User: The target is a Peptidase A2 domain-containing protein from Candidatus Levybacteria.

Target sequence: MPKYPYFIPSDKIYKPWIKVSLGYRKTHKITPAVIVALVDSGADVCFCSKDIGIWLGIQFSKKSSTTFTAANRSSFKAVKETITLYTGERNYECPFYFSDTLPHETPIILGQLGFFDHFKITFDLQNKEIEII

Starting antibody Fv, with heavy (HC) and light (LC) chains each numbered sequentially: VH: EVKLVESGPELKKPGETVKISCKASGFTFTNYVMNWVKQAPGKGLKWMGWINVNSGDPTYADDFKGRFAFSLETSASTAYLQINNLKNEDTATYFCARQSLTNDDDIYWGQGTTLTVSS VL: DIVMTQAPATLSVTPGDRVSLSCRASQSLLTYLYWYQQKSHESPRLLLKYAKEPLSGIPSRFSGSGSGSDFTLTINSVEPEDVGMYYCQNAVSSPLTFGGGTKLEIK

Modelled complex:
């Protein structure tokens, strides 16, 4: 049973972070540094920093963007690209939306489409654990 | 205790083939990549690539596409490096190193396998 | 490919000296950089991950700083057993290139 601790990477609040790697089949590149990803049930989709997309060799200049509205009603643009998500239990092709508006401390957001639709997730802040089956 | 034990030293002639093994123990042989790293005598470390122990998919650095092959024997928790058509510049120590793609495990290194290729 | 450049190539010091080893990357790594120590005839030993995070058992005299493309390994007070090679490694994407190394030696 894969349980992961809530931890405090930079802002002193316990949050459901997991560590992942990302791969891109077109370039065969993988980001082997285990990158923190926020498990966020409030996100419609998965988001990723464009810096990581560049590391993977994604060519953003040739791709169209999609406009999103954040919870604070601001808008931002992101480019959709399918990448390999490595999660410990499963590795699968996952659509991500790449944006340069993500904070440096939150490089990956795992949302409803792409993450929550592949796993049963239990959030247990009282025990500082997240379980992902 | 995590351990990576590489096969013993090899002495070869140009044109021959060598197969170096890296046997893993002390952990479940899953959800890792096995890196291969070359160090020529008196030289620095050169990343050769890795093999994903789950999928068996290898990734090679450009200089190691062709004569070099990574493989696995999962039932024996062993990774292999094969070098075909050996050349004198293949003389080096070859390391395996375990690395996780999904957690903060330490990177553990094998002891290295010394390969000498001479006429 | 990301090019890793280390300086100086050789560093000759007296025990007790504070020394700094430089590593520069050809593109941003954020903090995703590893530092290794390799003593003569040994396997590399991971000292720091993510530029600054020491592994268990690493002496406190080793510290890391920097982010982006410029990184520094500092040895606060060099001891004779610190003699060896020091390598940085790109940890962001394959190929996981190493720097050329810095040799630390005692005068």
């Amino acid at each position: 049973m894969p349980k992961y601790p809530y931890f405090i990477p930079s802002d002193k609040i316990y949050k459901p972070w997991i560590k992942v790697s990302l791969g891109y089949r077109k370039t065969h590149k993988i980001t082997p540094a285990v990158i923190v990803a926020l498990v966020d049930s409030g996100a419609d989709v998965c988001f990723c920093s464009k810096d990581i997309g560049i590391w993977l060799g994604i060519q953003f200049s040739k791709k169209s963007s999609t406009t999103f509205t954040a919870a604070n009603r601001s808008s931002f643009k992101a480019v959709k690209e399918t990448i390999t998500l490595y999660t410990g239990e499963r590795n699968y092709e996952c659509p991500f939306y790449f944006s340069d508006t993500l904070p440096h401390e939150t490089p990956i957001i795992l949302g409803q489409l792409g993450f929550f639709d592949h796993f049963k997730i239990t959030f247990d802040l009282q025990n500082k654990e997240i379980e992902i089956i | 205790e995590v351990k990576l034990v590489e096969s013993g030293p090899e002495l070869k002639k140009p044109g021959e083939t060598v197969k170096i093994s890296c046997k893993a123990s002390g952990f479940t042989f899953t959800n890792y990549v096995m890196n291969w790293v070359k160090q020529a005598p008196g030289k620095g470390l050169k990343w050769m690539g890795w093999i994903n122990v789950n999928s068996g998919d290898p990734t090679y650095a450009d200089d190691f596409k062709g004569r070099f092959a990574f493989s696995l024997e999962t039932s024996a928790s062993t990774a292999y490096l094969q070098i075909n058509n050996l050349k004198n510049e293949d003389t080096a120590t070859y390391f395996c190193a375990r690395q996780s793609l999904t957690n903060d495990d330490d990177i553990y290194w094998g002891q290295g396998t010394t390969l000498t290729v001479s006429s | 490919d990301i090019v890793m450049t280390q300086a100086p190539a050789t560093l000759s010091v007296t025990p007790g000296d504070r020394v700094s080893l430089s590593c520069r990357a050809s593109q941003s790594l954020l903090t995703y950089l590893y530092w290794y120590q390799q003593k003569s005839h040994e396997s590399p030993r991971l000292l720091l991950k993510y530029a600054k995070e020491p592994l268990s058992g690493i002496p406190s005299r080793f510290s890391g700083s920097g982010s982006g493309s410029d990184f520094t390994l500092t040895i606060n007070s060099v001891e004779p057993e610190d003699v060896g090679m020091y390598y940085c490694q790109n940890a962001v994407s394959s190929p996981l290139t190493f720097g050329g190394g810095t040799k630390l030696e005692i005068k």

Model: Every structure and binding outcome here is a computed prediction, not a measurement.

User: Claim: the candidate with LC A91W and LC V92P binds about as well as the starting sequence. True or false?

Model: False; it is predicted to bind worse. Originally, LC A91 makes a backbone hydrogen bond with target A33, and LC V92 rests against target W55. The candidate cannot be placed reliably, but a bulky indole beside a rigid proline may distort this loop.

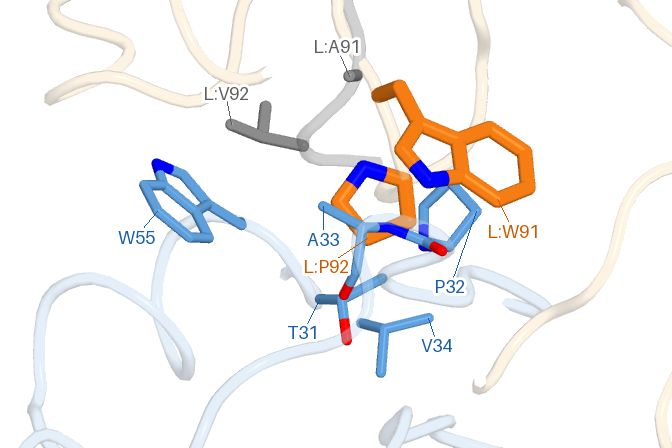
LC A91W and V92P overlaid on the earlier pose near target A33 and W55, with old side chains gray, new ones orange and target residues blue. The close-ups each come from a single predicted structure, whose polar contacts are dashed; the description keeps to bonds found in a majority of the models.

User: Do HC D104N and LC S94R weaken or strengthen the association?

Model: They are predicted to weaken it greatly. HC D104 forms a salt bridge with target K19, which neutral asparagine cannot keep. LC S94's backbone bonds to target K29, where arginine might bring charge repulsion. The new pose is uncertain, so both explanations are inferences.

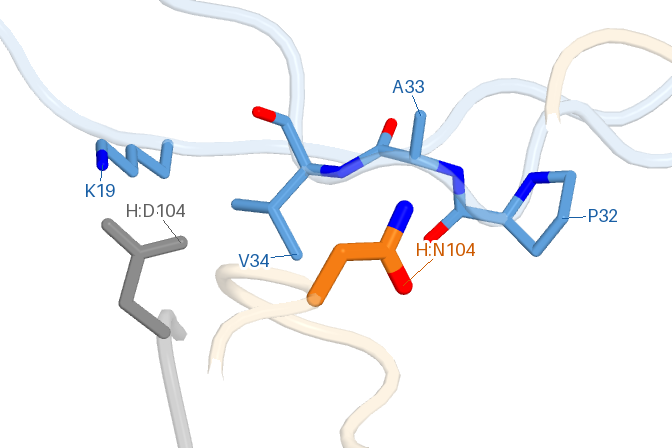
HC D104N overlaid on the earlier pose near target K19 and V34.

User: Would HC L101I with LC Y32W make the binder better?

Model: Probably not; it looks far worse. HC L101 hydrogen-bonds to target S21 and nestles against target I30 and Y86, while LC Y32 lies against target A33, I35 and W55. Different branching or a larger ring could spoil either fit, but no dependable pose emerges.

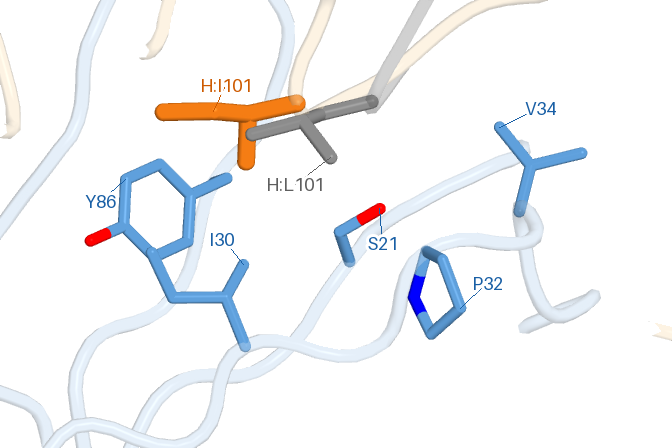
HC L101I with target S21, I30 and Y86.

User: Is the candidate with HC N52S and HC L101Y predicted to be the better binder?

Model: No, it is predicted to be far worse. HC N52 only grazes target Y86, whereas HC L101 is closely surrounded. Tyrosine may be too large for that spot, though the placement is too uncertain to tell.

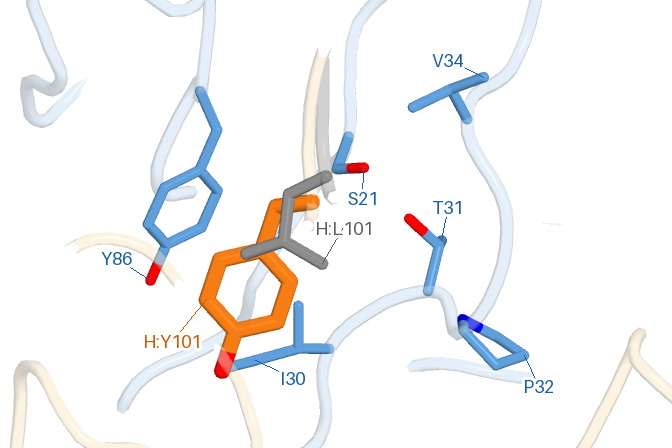
HC L101Y with target S21, I30 and Y86.

User: Do LC L30R and LC A91V undermine what the parent sequence does well?

Model: No, they build on it, with far better predicted binding. LC L30 simply leans on target W55. Arginine keeps that contact and reaches further, forming a salt bridge with target D51, hydrogen-bonding to target S49 and the H104 backbone, and lying against H104. Its long stem and charged tip suit an aromatic patch bordered by an acid. LC V91 keeps the backbone bond to target A33 and adds side-chain contact there. The swaps are not tested separately, and both enter the parent sequence.

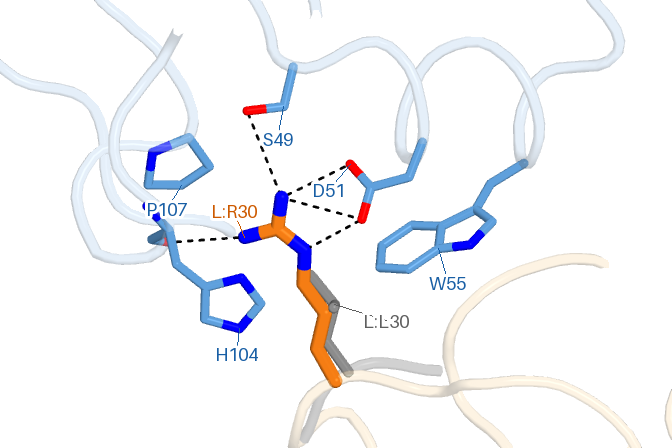
LC L30R with target S49, D51, W55 and H104.

User: What happens to binding with HC V33Y and HC N54Q?

Model: It likely goes down. HC Y33 reaches target I30, where valine has no steady contact, and HC Q54 skims target N91 just as asparagine does. However, hydrogen bonds vanish from HC N31 to target R90, HC N52 to target Y86, and HC L101 to target S21. The added bulk may displace these neighbours.

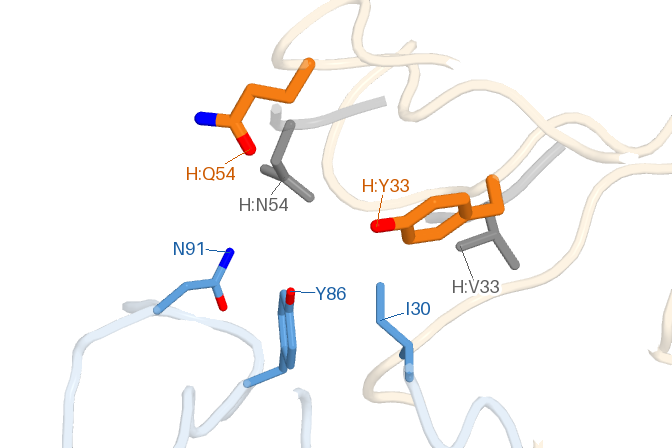
HC V33Y and N54Q with target I30, Y86 and N91.

User: Claim: the candidate with HC W50L and LC R30G binds about as well as the parent sequence. True or false?

Model: False; predicted binding is far worse. HC W50 covers target I30 and P32, which the smaller leucine no longer holds. Glycine gives up all of LC R30's contacts. Both chains lose their grip at once, so the blame cannot be divided.

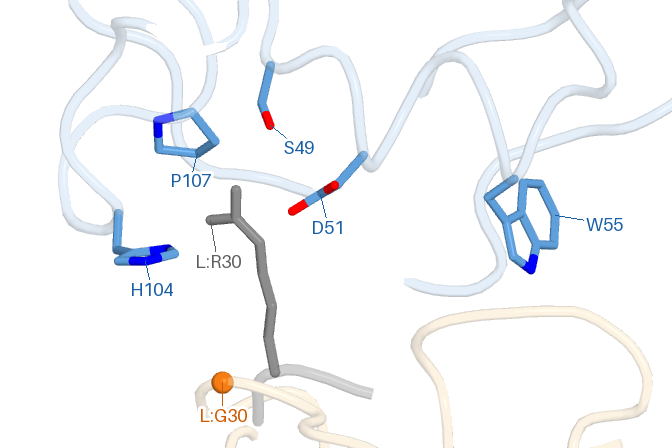
LC R30G with target S49, D51, W55 and H104.

User: Do LC Y34H and LC V92A weaken or strengthen the association?

Model: Neither, in the prediction, and the parent sequence stays. LC position 34 loses only a faint contact with target A33. Alanine at LC 92 leaves target W55 and just brushes P32. LC R30 also loses target S49, D51 and W55, while HC D57 gains target H28 and LC K49 nears the like-charged target K19. The contacts do not readily explain the even result.

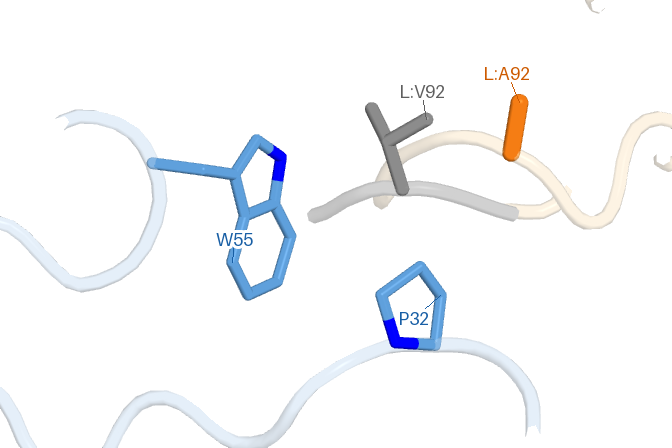
LC V92A with target P32 and W55.

User: Would LC S28M with LC R30N make the binder better?

Model: Probably not; it looks far worse. LC M28 loses serine's light touch on target W55. LC N30, shorter than arginine and uncharged, holds none of its partners, and HC bonds to the target G88 and R90 backbones also go. Both candidates that remove this arginine fare badly, suggesting it matters, though each carries another swap.

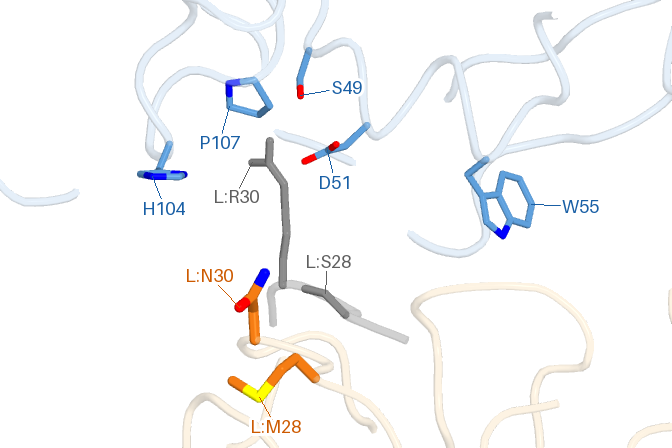
LC R30N and S28M with target D51, W55 and H104.

User: Is the candidate with HC L101I and LC Y50D predicted to be the better binder?

Model: No, it is predicted to be worse. HC I101 retains target Y86 and some bonding to S21, but loses target I30 and the backbone pairing with S21. Branching close to the main chain may fit poorly here. LC D50 drops tyrosine's slight contact with target A33 and V34, a nonpolar patch with little to offer an acid.

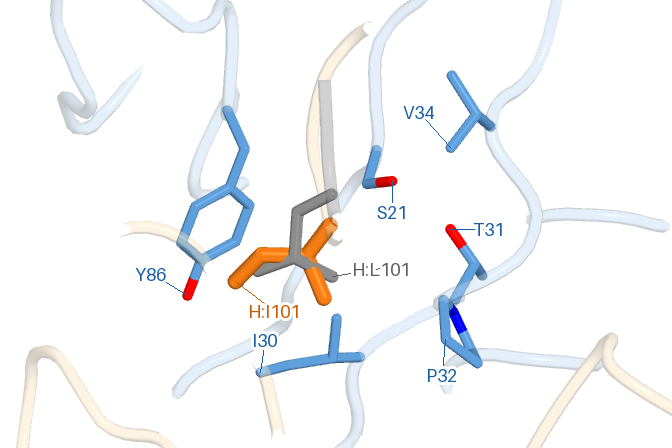
HC L101I with target S21, I30 and Y86.

User: Do LC T31N and LC S93Q undermine what the parent sequence does well?

Model: Yes, predicted binding falls. LC position 31 has no steady contact either way. LC Q93 still meets target W55 but loses serine's hydrogen bond to its backbone. The bonds from LC V91 to target A33 and LC S94 to target K29 also disappear, so the longer side chain may unseat the loop.

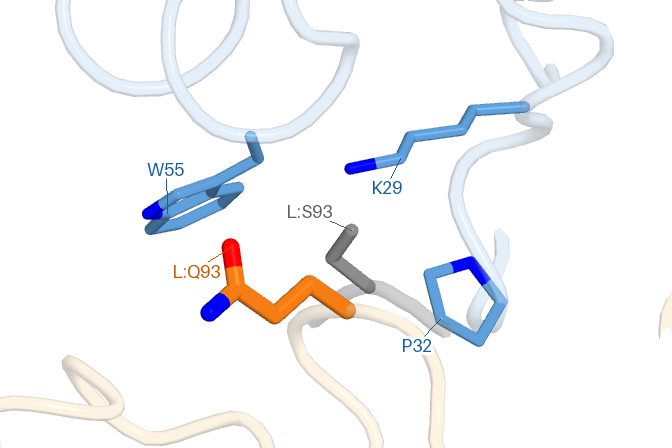
LC S93Q with target K29, P32 and W55.

User: What happens to binding with HC V33F and HC D104M?

Model: It likely drops sharply. HC F33 gains only a glancing contact with target I30. HC M104 settles against target P32, A33 and V34 but gives up the salt bridge to K19. The pose shifts, and HC N31 and N52 lose hydrogen bonds. Nonpolar contact seems a poor substitute for the charge pair, though the new ring may contribute too.

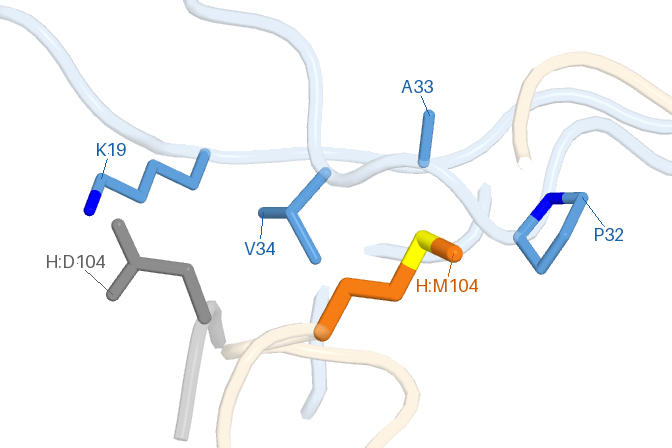
HC D104M with target K19, P32, A33 and V34.

User: Claim: the candidate with HC N52G and LC Y50I binds about as well as the parent sequence. True or false?

Model: False; it is predicted to bind far worse. In the parent sequence, HC N52 hydrogen-bonds to target Y86, which glycine has no side chain to do, and LC Y50 lightly touches target A33 and V34. With no trustworthy new pose, the size of the drop is unexplained.

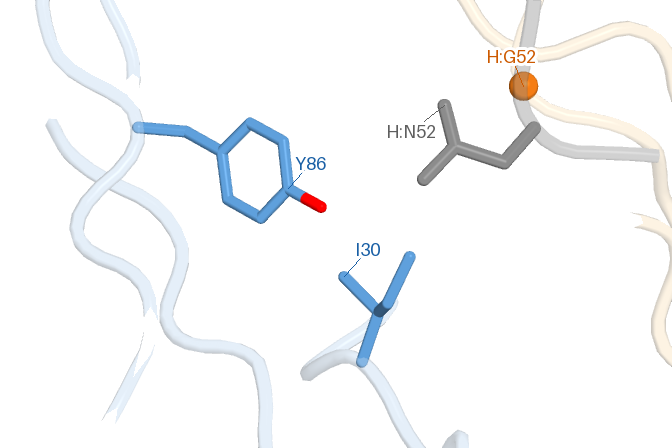
HC N52G overlaid on the earlier pose near target I30 and Y86.

User: Do LC L29F and LC V92W weaken or strengthen the association?

Model: They weaken it in the model. LC F29 loses leucine's marginal contact with target W55, and LC W92 trades W55 for target D51 and I52. LC S94 picks up target W55, but LC R30 and Y32 lose it, and LC V91's bond to target A33 breaks. The large rings probably crowd their neighbours.

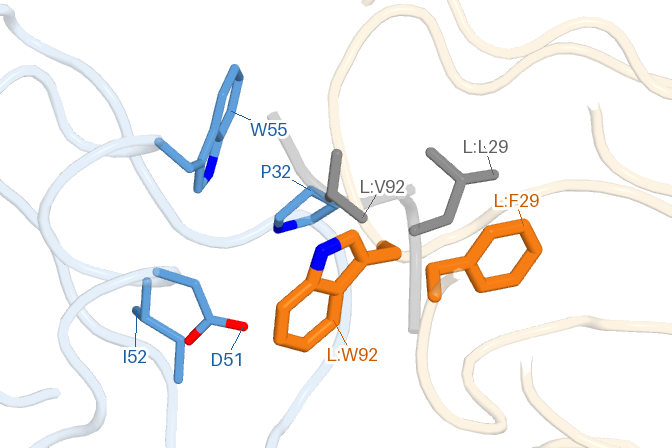
LC V92W and L29F with target D51, I52 and W55.

User: Would LC A51G with LC V91A make the binder better?

Model: Probably, yes, and both swaps are kept. LC position 51 has no steady contact before or after. The restored LC A91 gives up side-chain contact with target A33 but keeps the backbone bond. LC Y50 now rests on target A33 and LC V92's backbone bonds to target T31, although LC R30 loses its bond to target S49. Smaller residues may let the loops settle closer, but neither swap can be credited alone.

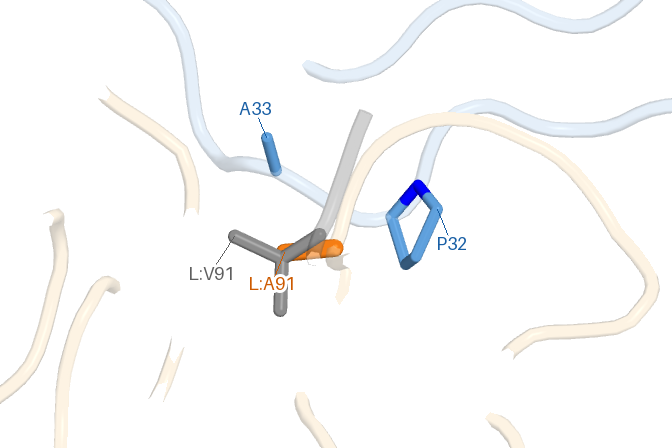
LC V91A with target P32 and A33.

User: Which design comes out best, and what does this target want?

Model: That last candidate does. It differs from the start by LC L30R and LC A51G, with far better predicted binding and a confidently modelled interface.

Final sequence: VH: EVKLVESGPELKKPGETVKISCKASGFTFTNYVMNWVKQAPGKGLKWMGWINVNSGDPTYADDFKGRFAFSLETSASTAYLQINNLKNEDTATYFCARQSLTNDDDIYWGQGTTLTVSS VL: DIVMTQAPATLSVTPGDRVSLSCRASQSLRTYLYWYQQKSHESPRLLLKYGKEPLSGIPSRFSGSGSGSDFTLTINSVEPEDVGMYYCQNAVSSPLTFGGGTKLEIK

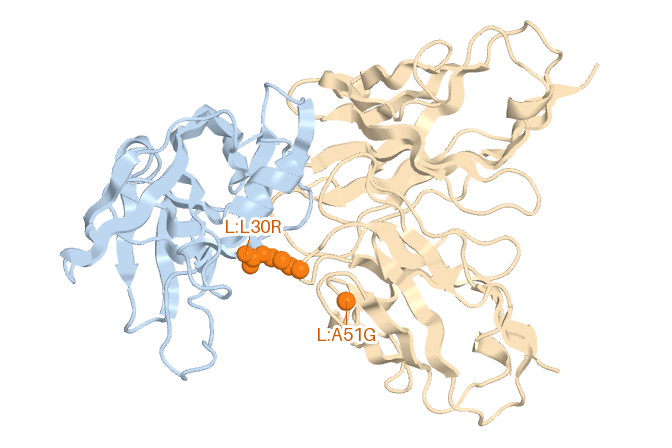
The final complex, with the target pale blue, the binder pale orange and side chains that differ from the start as orange spheres.

Most evidence comes from paired swaps, so single-position preferences are inferred. The predictions favor complementary charges: arginine at LC 30 for target D51, W55 and H104, and aspartate at HC 104 for target K19. They favor leucine at HC 101 against target S21, I30 and Y86, tryptophan at HC 50 over target I30 and P32, and tyrosine at LC 32 against target A33, I35 and W55. Polar HC N31, N52 and T102 supply hydrogen bonds along target Y86 to N91, while compact residues at LC 91 to 94 keep that loop close to target K29, T31, A33 and W55.

They disfavor removing either charge, reshaping HC L101, putting aromatic rings at HC 33, and crowding LC 91 to 94 with large side chains.